The target is the bacterial ribosome maturation factor RimM.

Target sequence: MLLPSLENGLCLKSWNNLLEKNSIVQIGKIVGVHGLKGTLKVYPYSDDFVSLFKPGIFLLLRSSNKLEKSYEVNWVKPYKRLILVSLNQIRNRNLAEELAGYEFFINKSELPELDWGTYYWSDIIGLSVYTTADKYVGIVESIIPTGSNDVYVVKDSDRDHENEILIPALESVVLRIDLELKTIRVNLPDGL

Starting binder sequence: QRLTEEEAQRIADEIMALLVDAARSGKGFAEANRAALALFKILKDNGFDYSNEQRGPRSRISQ

Co-folded model of the target and the binder:
Amino acid sequence: MLLPSLENGLCLKSWNNLLEKNSIVQIGKIVGVHGLKGTLKVYPYSDDFVSLFKPGIFLLLRSSNKLEKSYEVNWVKPYKRLILVSLNQIRNRNLAEELAGYEFFINKSELPELDWGTYYWSDIIGLSVYTTADKYVGIVESIIPTGSNDVYVVKDSDRDHENEILIPALESVVLRIDLELKTIRVNLPDGL
Amino acid sequence: QRLTEEEAQRIADEIMALLVDAARSGKGFAEANRAALALFKILKDNGFDYSNEQRGPRSRISQ
């Protein structure tokens, strides 16, 4: 049996998080190389993810959703709509160019805590949706962002002629999201 | 004859705004839902799929 190097509580919590299928989050993509010293042009998938690229932080880098290697951030700098990221292990342009198209990700446990009423979409996809009367609506299959509101696409795949339902992420409609029970409680207008 | 990305985005924004308005008012939500799903499917069939296209990884419950 292969275990992490330490058993005094530290590795056990990290080990359990790593065993969960939804334990990683993609936070940016390498879209090019800047200069001759291996600096990467990175498109952060969210303005909120920019702060995760900090000196001394280890980020995972992969292509095609395969787990690759851990890299330590050396420095980060704004660059137009992108960020420039230097990695301690990537010291020249040739090495950096091999990473074009790769994606950065981190463990979900390393994401900053969110304000009330704000959730990572990776936590919302797959949740079971119920009405206030305990009627099962379906599972969140995807999210459609809009200018001011997200809309959850909820589908009950167990029904042959089953329709999708679009549920706007409004306080009057989405009453509770319970990440431990993996459920969403909704108040649907018109008795939907 | 062919939708541009700008036209498709405008249509998608209008569809979702109608759905949100129906949800807030409590009137016509079922009809708005059916119309939005139909139009979203047309957009998707024409190469414009807006599901999971987010500026950020976060979804906020709005007022």

All structures and effects on binding are computed predictions, not measurements.

## Candidate 1

R60K changes a binder strand residue that only grazes target G117, T118, D150 and A169. With R60K, the binder is predicted to bind about as tightly, so the starting sequence remains the working design. Lysine keeps the positive charge and the same marginal contacts. Binder R58 loses its salt bridge to target D48 at no evident cost.

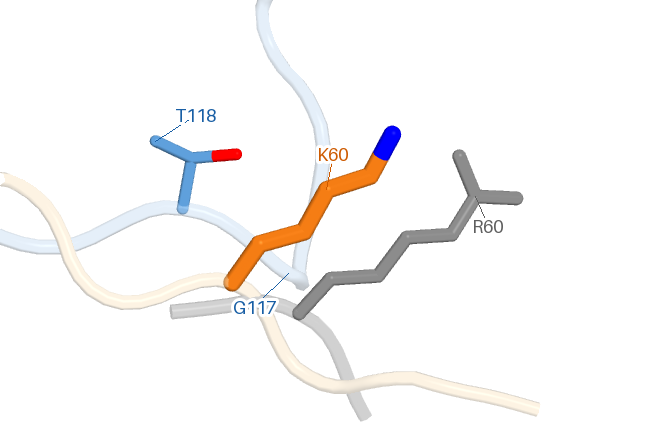
R60K beside target G117 and T118, with the old side chain gray, the new one orange and target residues blue. Each close-up shows one of several predicted models, with close polar atoms joined by dashes; some don't hold up in repeat predictions, and the text doesn't count them.

## Candidate 2

Q54N+I61M alters two binder loop residues. Q54 has no stable contact, while I61 bonds backbone to backbone with target G117 and packs against it, Y119, A169, L170, E171 and V174. With both installed, the binder is expected to prove equivalent, and neither is kept. N54 brushes target Q26, and M61 only skims G117 and E171. The contacts do not explain this tolerance.

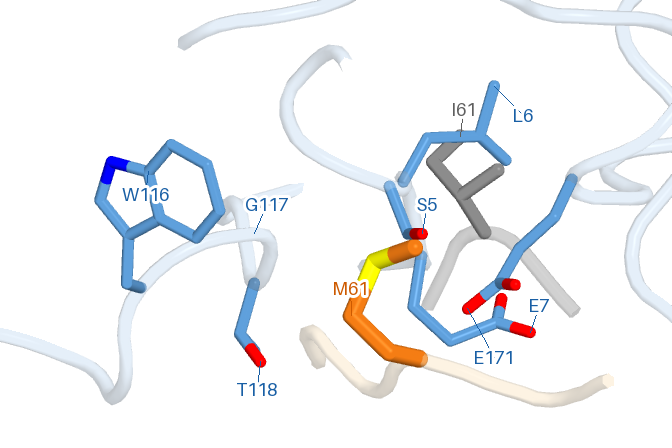
I61M near target W116, G117, T118 and E171, with the old binder overlaid on the new pose.

## Candidate 3

A23T+R58P+I61M combines I61M with changes at A23, which rests on target P168, and R58, which contacts target D48, L114, T118 and Y120. The variant is predicted to lower affinity and is dropped. T23 still meets P168, but P58 retains only Y120 and M61 only A169. Proline lacks a backbone NH and may disturb the strand, although its effect is not isolated.

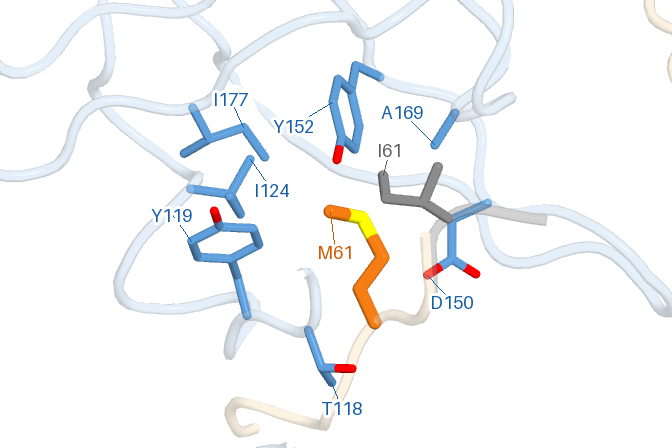
I61M near target Y119, Y152, A169 and I177, with the old binder overlaid on the new pose.

## Candidate 4

A36E replaces an alanine in the binder's second helix that lies just within reach of target L166. With A36E, predicted binding is far weaker, and the mutation is rejected. Glutamate gains no interaction, and binder G28 loses its backbone hydrogen bond to target D190. These changes explain little, but a larger, charged group may fit poorly beside the hydrophobic L166.

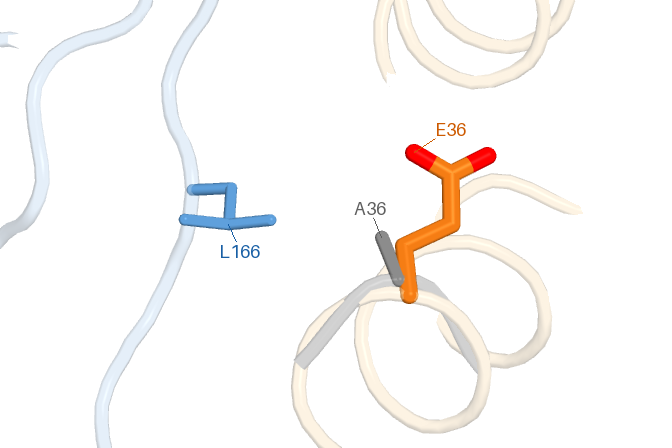
A36E beside target L166.

## Candidate 5

R24N+F29R+L37K changes three helical positions. R24 lies against target L170, F29 against P168, P189 and L192, and L37 against E164 and L166. With these installed, the binder is expected to prove far inferior, and the set is discarded. N24 hydrogen-bonds to target S172, K37 adds bonds to the backbone of E162 and E164, and R29 packs only on L188. The new polar contacts probably cannot repay the lost hydrophobic packing.

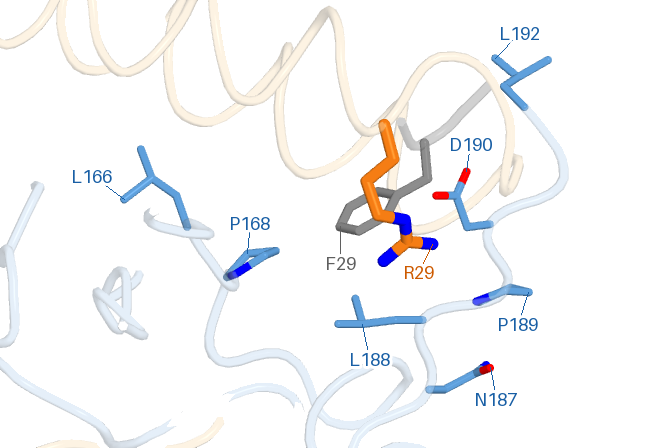
F29R near target P168, L188, P189 and L192.

## Candidate 6

R24A shortens the first-helix side chain that rests on target L170. The variant is computed to lower affinity and is not retained. A24 makes no lasting contact, and binder L19 slips off target P168. Arginine's long aliphatic stem may help cover L170, which alanine cannot reach.

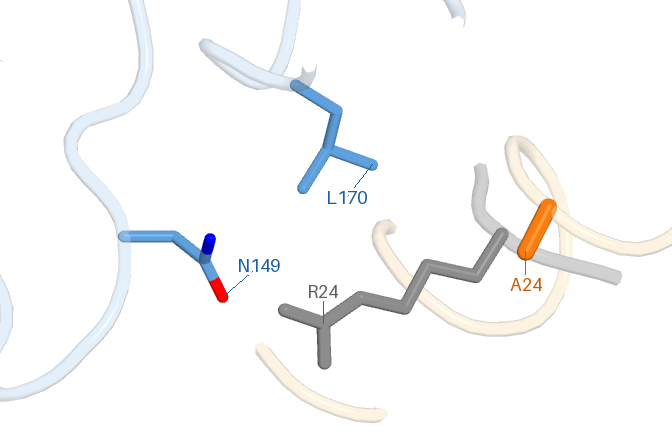
R24A near target N149 and L170.

## Candidate 7

F29V+Q54Y replaces the ring lying on target P168, P189 and L192, along with the noncontacting Q54. With this pair, the binder is predicted to bind less tightly, so the working design stands. V29 keeps P189 and L192 but loses P168 and the backbone bond to D190, while Y54 reaches target Y45. Valine may be too small for this patch, though either mutation could contribute.

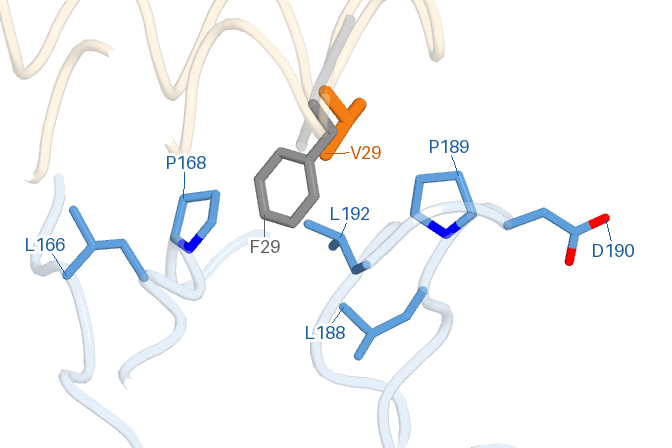
F29V near target P168, P189, D190 and L192.

## Candidate 8

S51Y enlarges a binder loop residue in faint contact with target S142, I143 and I144. With S51Y installed, the binder is expected to prove superior and becomes the working design. Y51 packs against target I144, V153 and E164 and hydrogen-bonds to E164, while binder F40 gains contact with L166. In this pose, tyrosine appears to cover hydrophobic surface that serine leaves open.

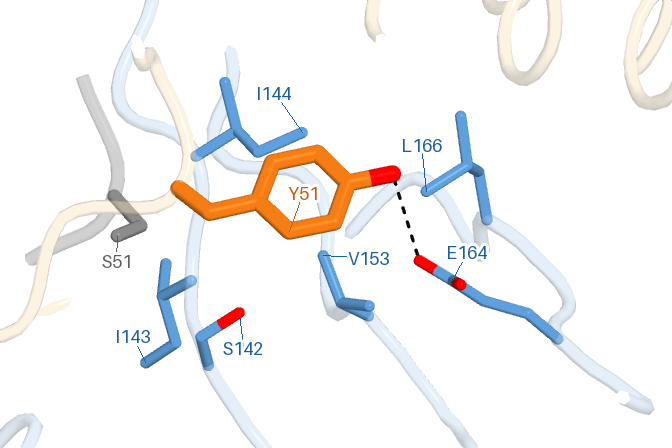
S51Y near target I144, V153 and E164.

## Candidate 9

Q63E changes the binder's last residue, which sits at the fringe of target L170 and E171. The variant is predicted to preserve affinity and is not adopted. E63 brings a negative charge close to E171, but a flexible chain end can probably accommodate the repulsion.

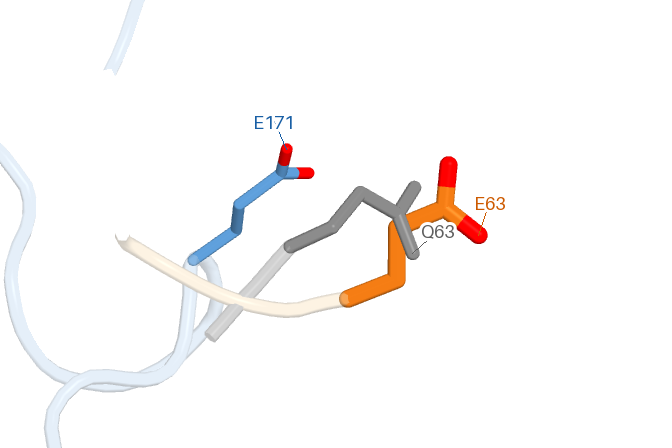
Q63E beside target E171.

## Candidate 10

M16G+P57R removes a first-helix side chain packed against target T146 and V151, and replaces a loop proline that packs and backbone-bonds with target W121. With the pair, the binder is predicted to bind more tightly, and both mutations join the working design.

R57 preserves the W121 interactions, while G16 makes only glancing contacts. Binder Q9 and D13 now hydrogen-bond to the backbone of target P145 and G147, and binder I15 reaches V151, although V20 and A23 leave target P168. Removing methionine may let the helix settle against this target loop, but the mutations are not tested separately.

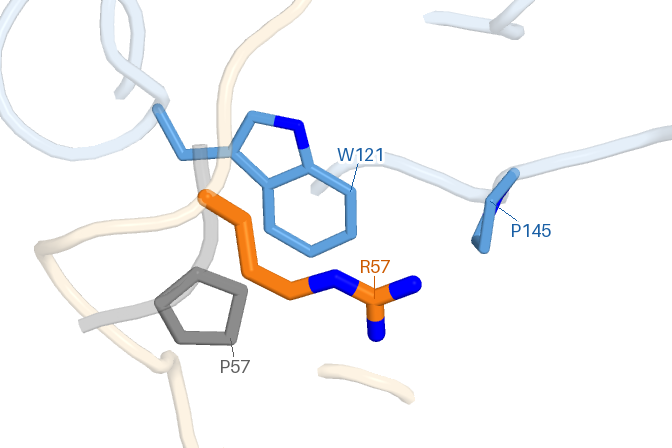
P57R near target W121 and P145.

## Candidate 11

L19F+F29G+K44F alters L19, which sits on target V151, L166 and P168, the F29 ring on P168, P189 and L192, and K44, which forms a salt bridge with target E164. With these installed, the binder is expected to prove far inferior, and none is kept. F19 retains leucine's partners, but G29 hardly reaches P189 and F44 has no stable contact. Losing the ring and the salt bridge together is the likely cause.

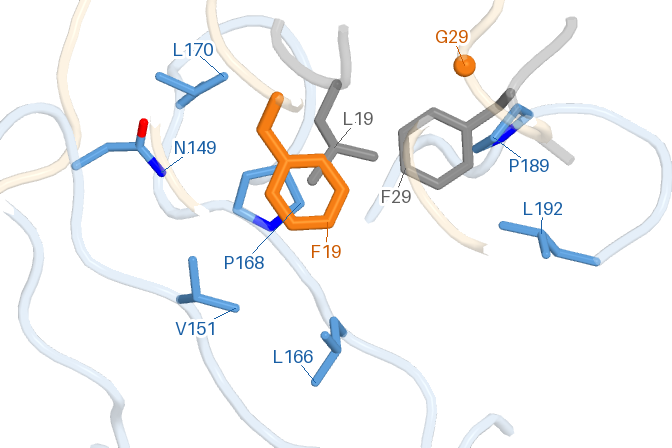
L19F and F29G near target V151, L166, P168, P189 and L192.

## Candidate 12

A23P+F29Y changes A23, now only loosely near target P168, L170 and V173, and again the ring on P168, P189 and L192. The variant is predicted to lower affinity and is set aside. P23 makes no persistent contact, and Y29 trades P168 for L188. Proline may distort the first helix, or the hydroxyl may displace the ring.

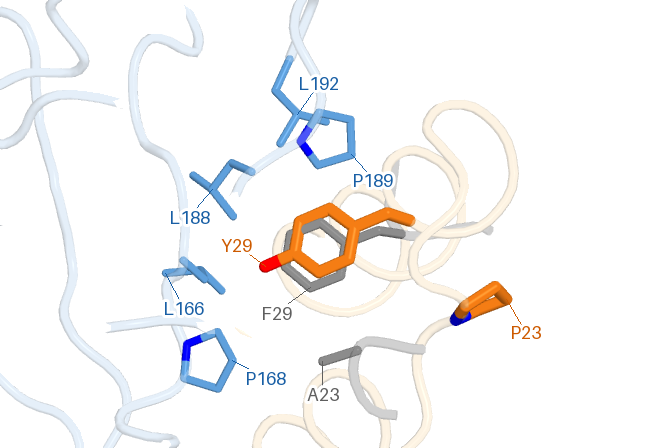
F29Y and A23P near target P168, L188, P189 and L192, with the old binder overlaid on the new pose.

## Candidate 13

N33H+Y51S+E53Y changes N33, which packs on target L166 and bonds to its backbone, and E53, which lies against target W121. It also reverts Y51, which now packs on target E141 and S142 and hydrogen-bonds to E141 and E164. With these mutations, predicted binding is tighter, and this candidate becomes the working design.

H33 keeps the hydrogen bond and extends its packing to target I165 and L192. Y53 spreads over W121, S122 and I125, while S51 has no stable contact. The two new rings plausibly outweigh the lost tyrosine, which had already shifted off I144 and V153. Their individual contributions are unresolved.

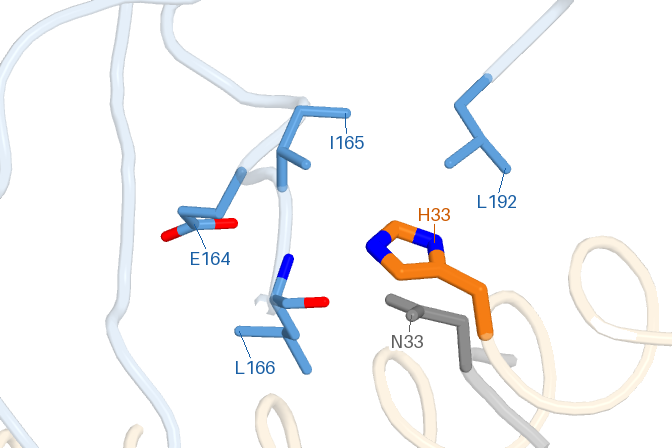
N33H near target I165, L166 and L192.

## Candidate 14

A12P+H33R+F40Q replaces A12, at the edge of target I144, P145 and T146, the new H33 on I165, L166 and L192, and F40, which covers I144, V153, E164 and L166. With these installed, the binder is expected to prove far inferior, and the set is rejected. P12 meets I144, but R33 and Q40 both give up L166 and hydrogen-bond to E164. Reduced hydrophobic coverage and a proline within a helix may both contribute.

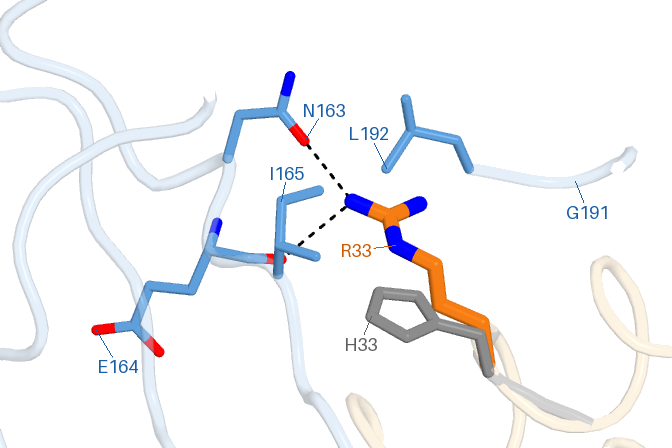
H33R near target E164, I165 and L192, with the old binder overlaid on the new pose.

## Candidate 15

Y50M replaces a binder loop ring packed against target I144 and P145. The variant is computed to lower affinity, so Y50 stays. M50 holds only P145, and binder Y53 loses target W121, S122 and I125. This suggests that Y50 both covers I144 and positions the rest of its loop.

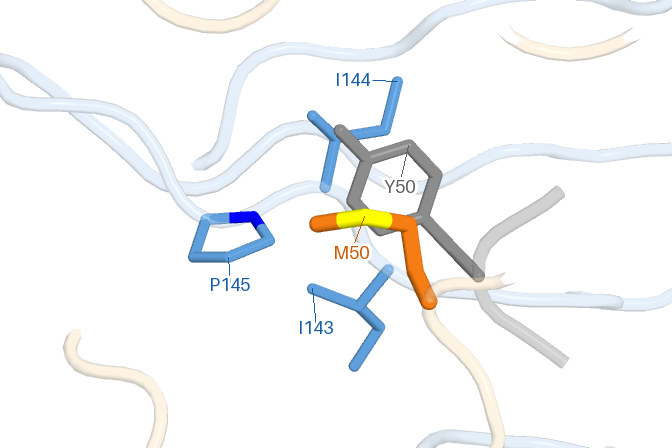
Y50M near target I143, I144 and P145, with the old binder overlaid on the new pose.

## Candidate 16

L19F+K44R revisits the leucine on target V151, L166 and P168 and the lysine paired with E164. With this pair, the binder is predicted to bind about as tightly, leaving the working design unchanged. F19 keeps the same partners and R44 keeps the salt bridge, although binder V20 and R24 leave target L170. Conserving the chemistry at both positions probably explains the tolerance.

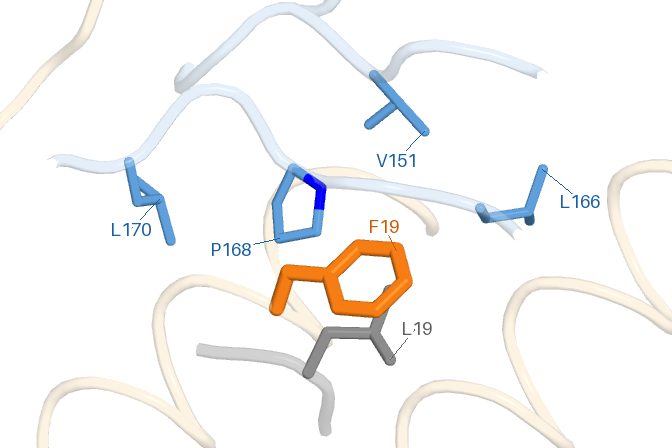
L19F near target V151, L166, P168 and L170.

## Candidate 17

L19W+H33L+Y53H changes L19 on target V151, L166 and P168, H33 with its bond to the L166 backbone, and Y53 on W121, S122 and I125. With these installed, the binder is expected to prove far inferior, and none is carried forward. W19 loses V151, L33 packs as before but lacks the hydrogen bond, and H53 merely brushes target S142. The combined losses probably account for the decline.

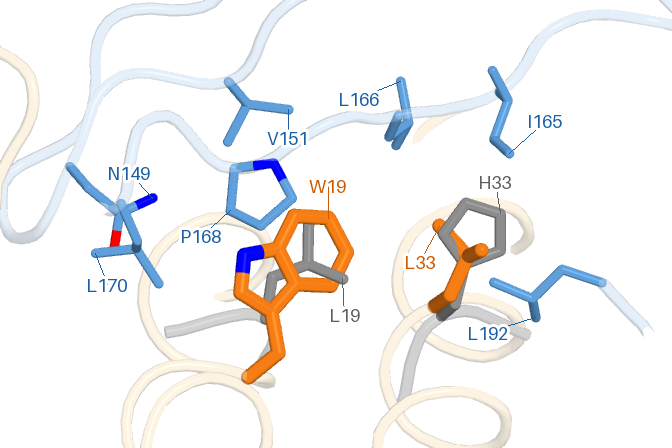
H33L and L19W near target V151, I165, L166, P168 and L192, with the old binder overlaid on the new pose.

## Final design and target preferences

Candidate 13 is the best design, carrying M16G+N33H+E53Y+P57R relative to the start. It is predicted to bind far better than the starting binder, with a confidently modelled interface.

Final binder sequence: QRLTEEEAQRIADEIGALLVDAARSGKGFAEAHRAALALFKILKDNGFDYSNYQRGRRSRISQ

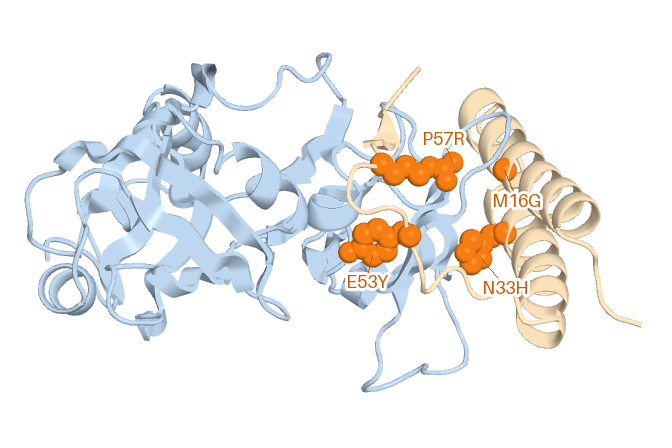
The final complex, with the target pale blue, the binder pale orange and side chains that differ from the start as orange spheres.

The predictions favor hydrophobic coverage of the target surface around I144, V151, L166, P168 and L192, supplied by binder L19, F29, L37 and F40. Phenylalanine appears acceptable at 19, whereas every candidate replacing F29 fares worse, always alongside other mutations. Histidine at 33 combines packing with a bond to the target L166 backbone. A long side chain at 24 can reach target L170, and lysine or arginine at 44 pairs with target E164.

In the binder loop, the predictions favor tyrosine at 50 against target I144 and P145, and at 53 against W121 and I125. Binder R57, S59, I61 and S62 secure the tail through backbone hydrogen bonds to target W121, Y119, G117, A169 and E171, with some side-chain freedom at 60, 61 and 63. Glycine at 16, paired with R57, appears to suit the approach to the target's P145–G147 loop.

The predictions argue against glutamate at 36, alanine at 24 and methionine at 50. Less directly, they disfavor new prolines in the binder's helices or strand, and trading hydrophobic packing for polar contacts.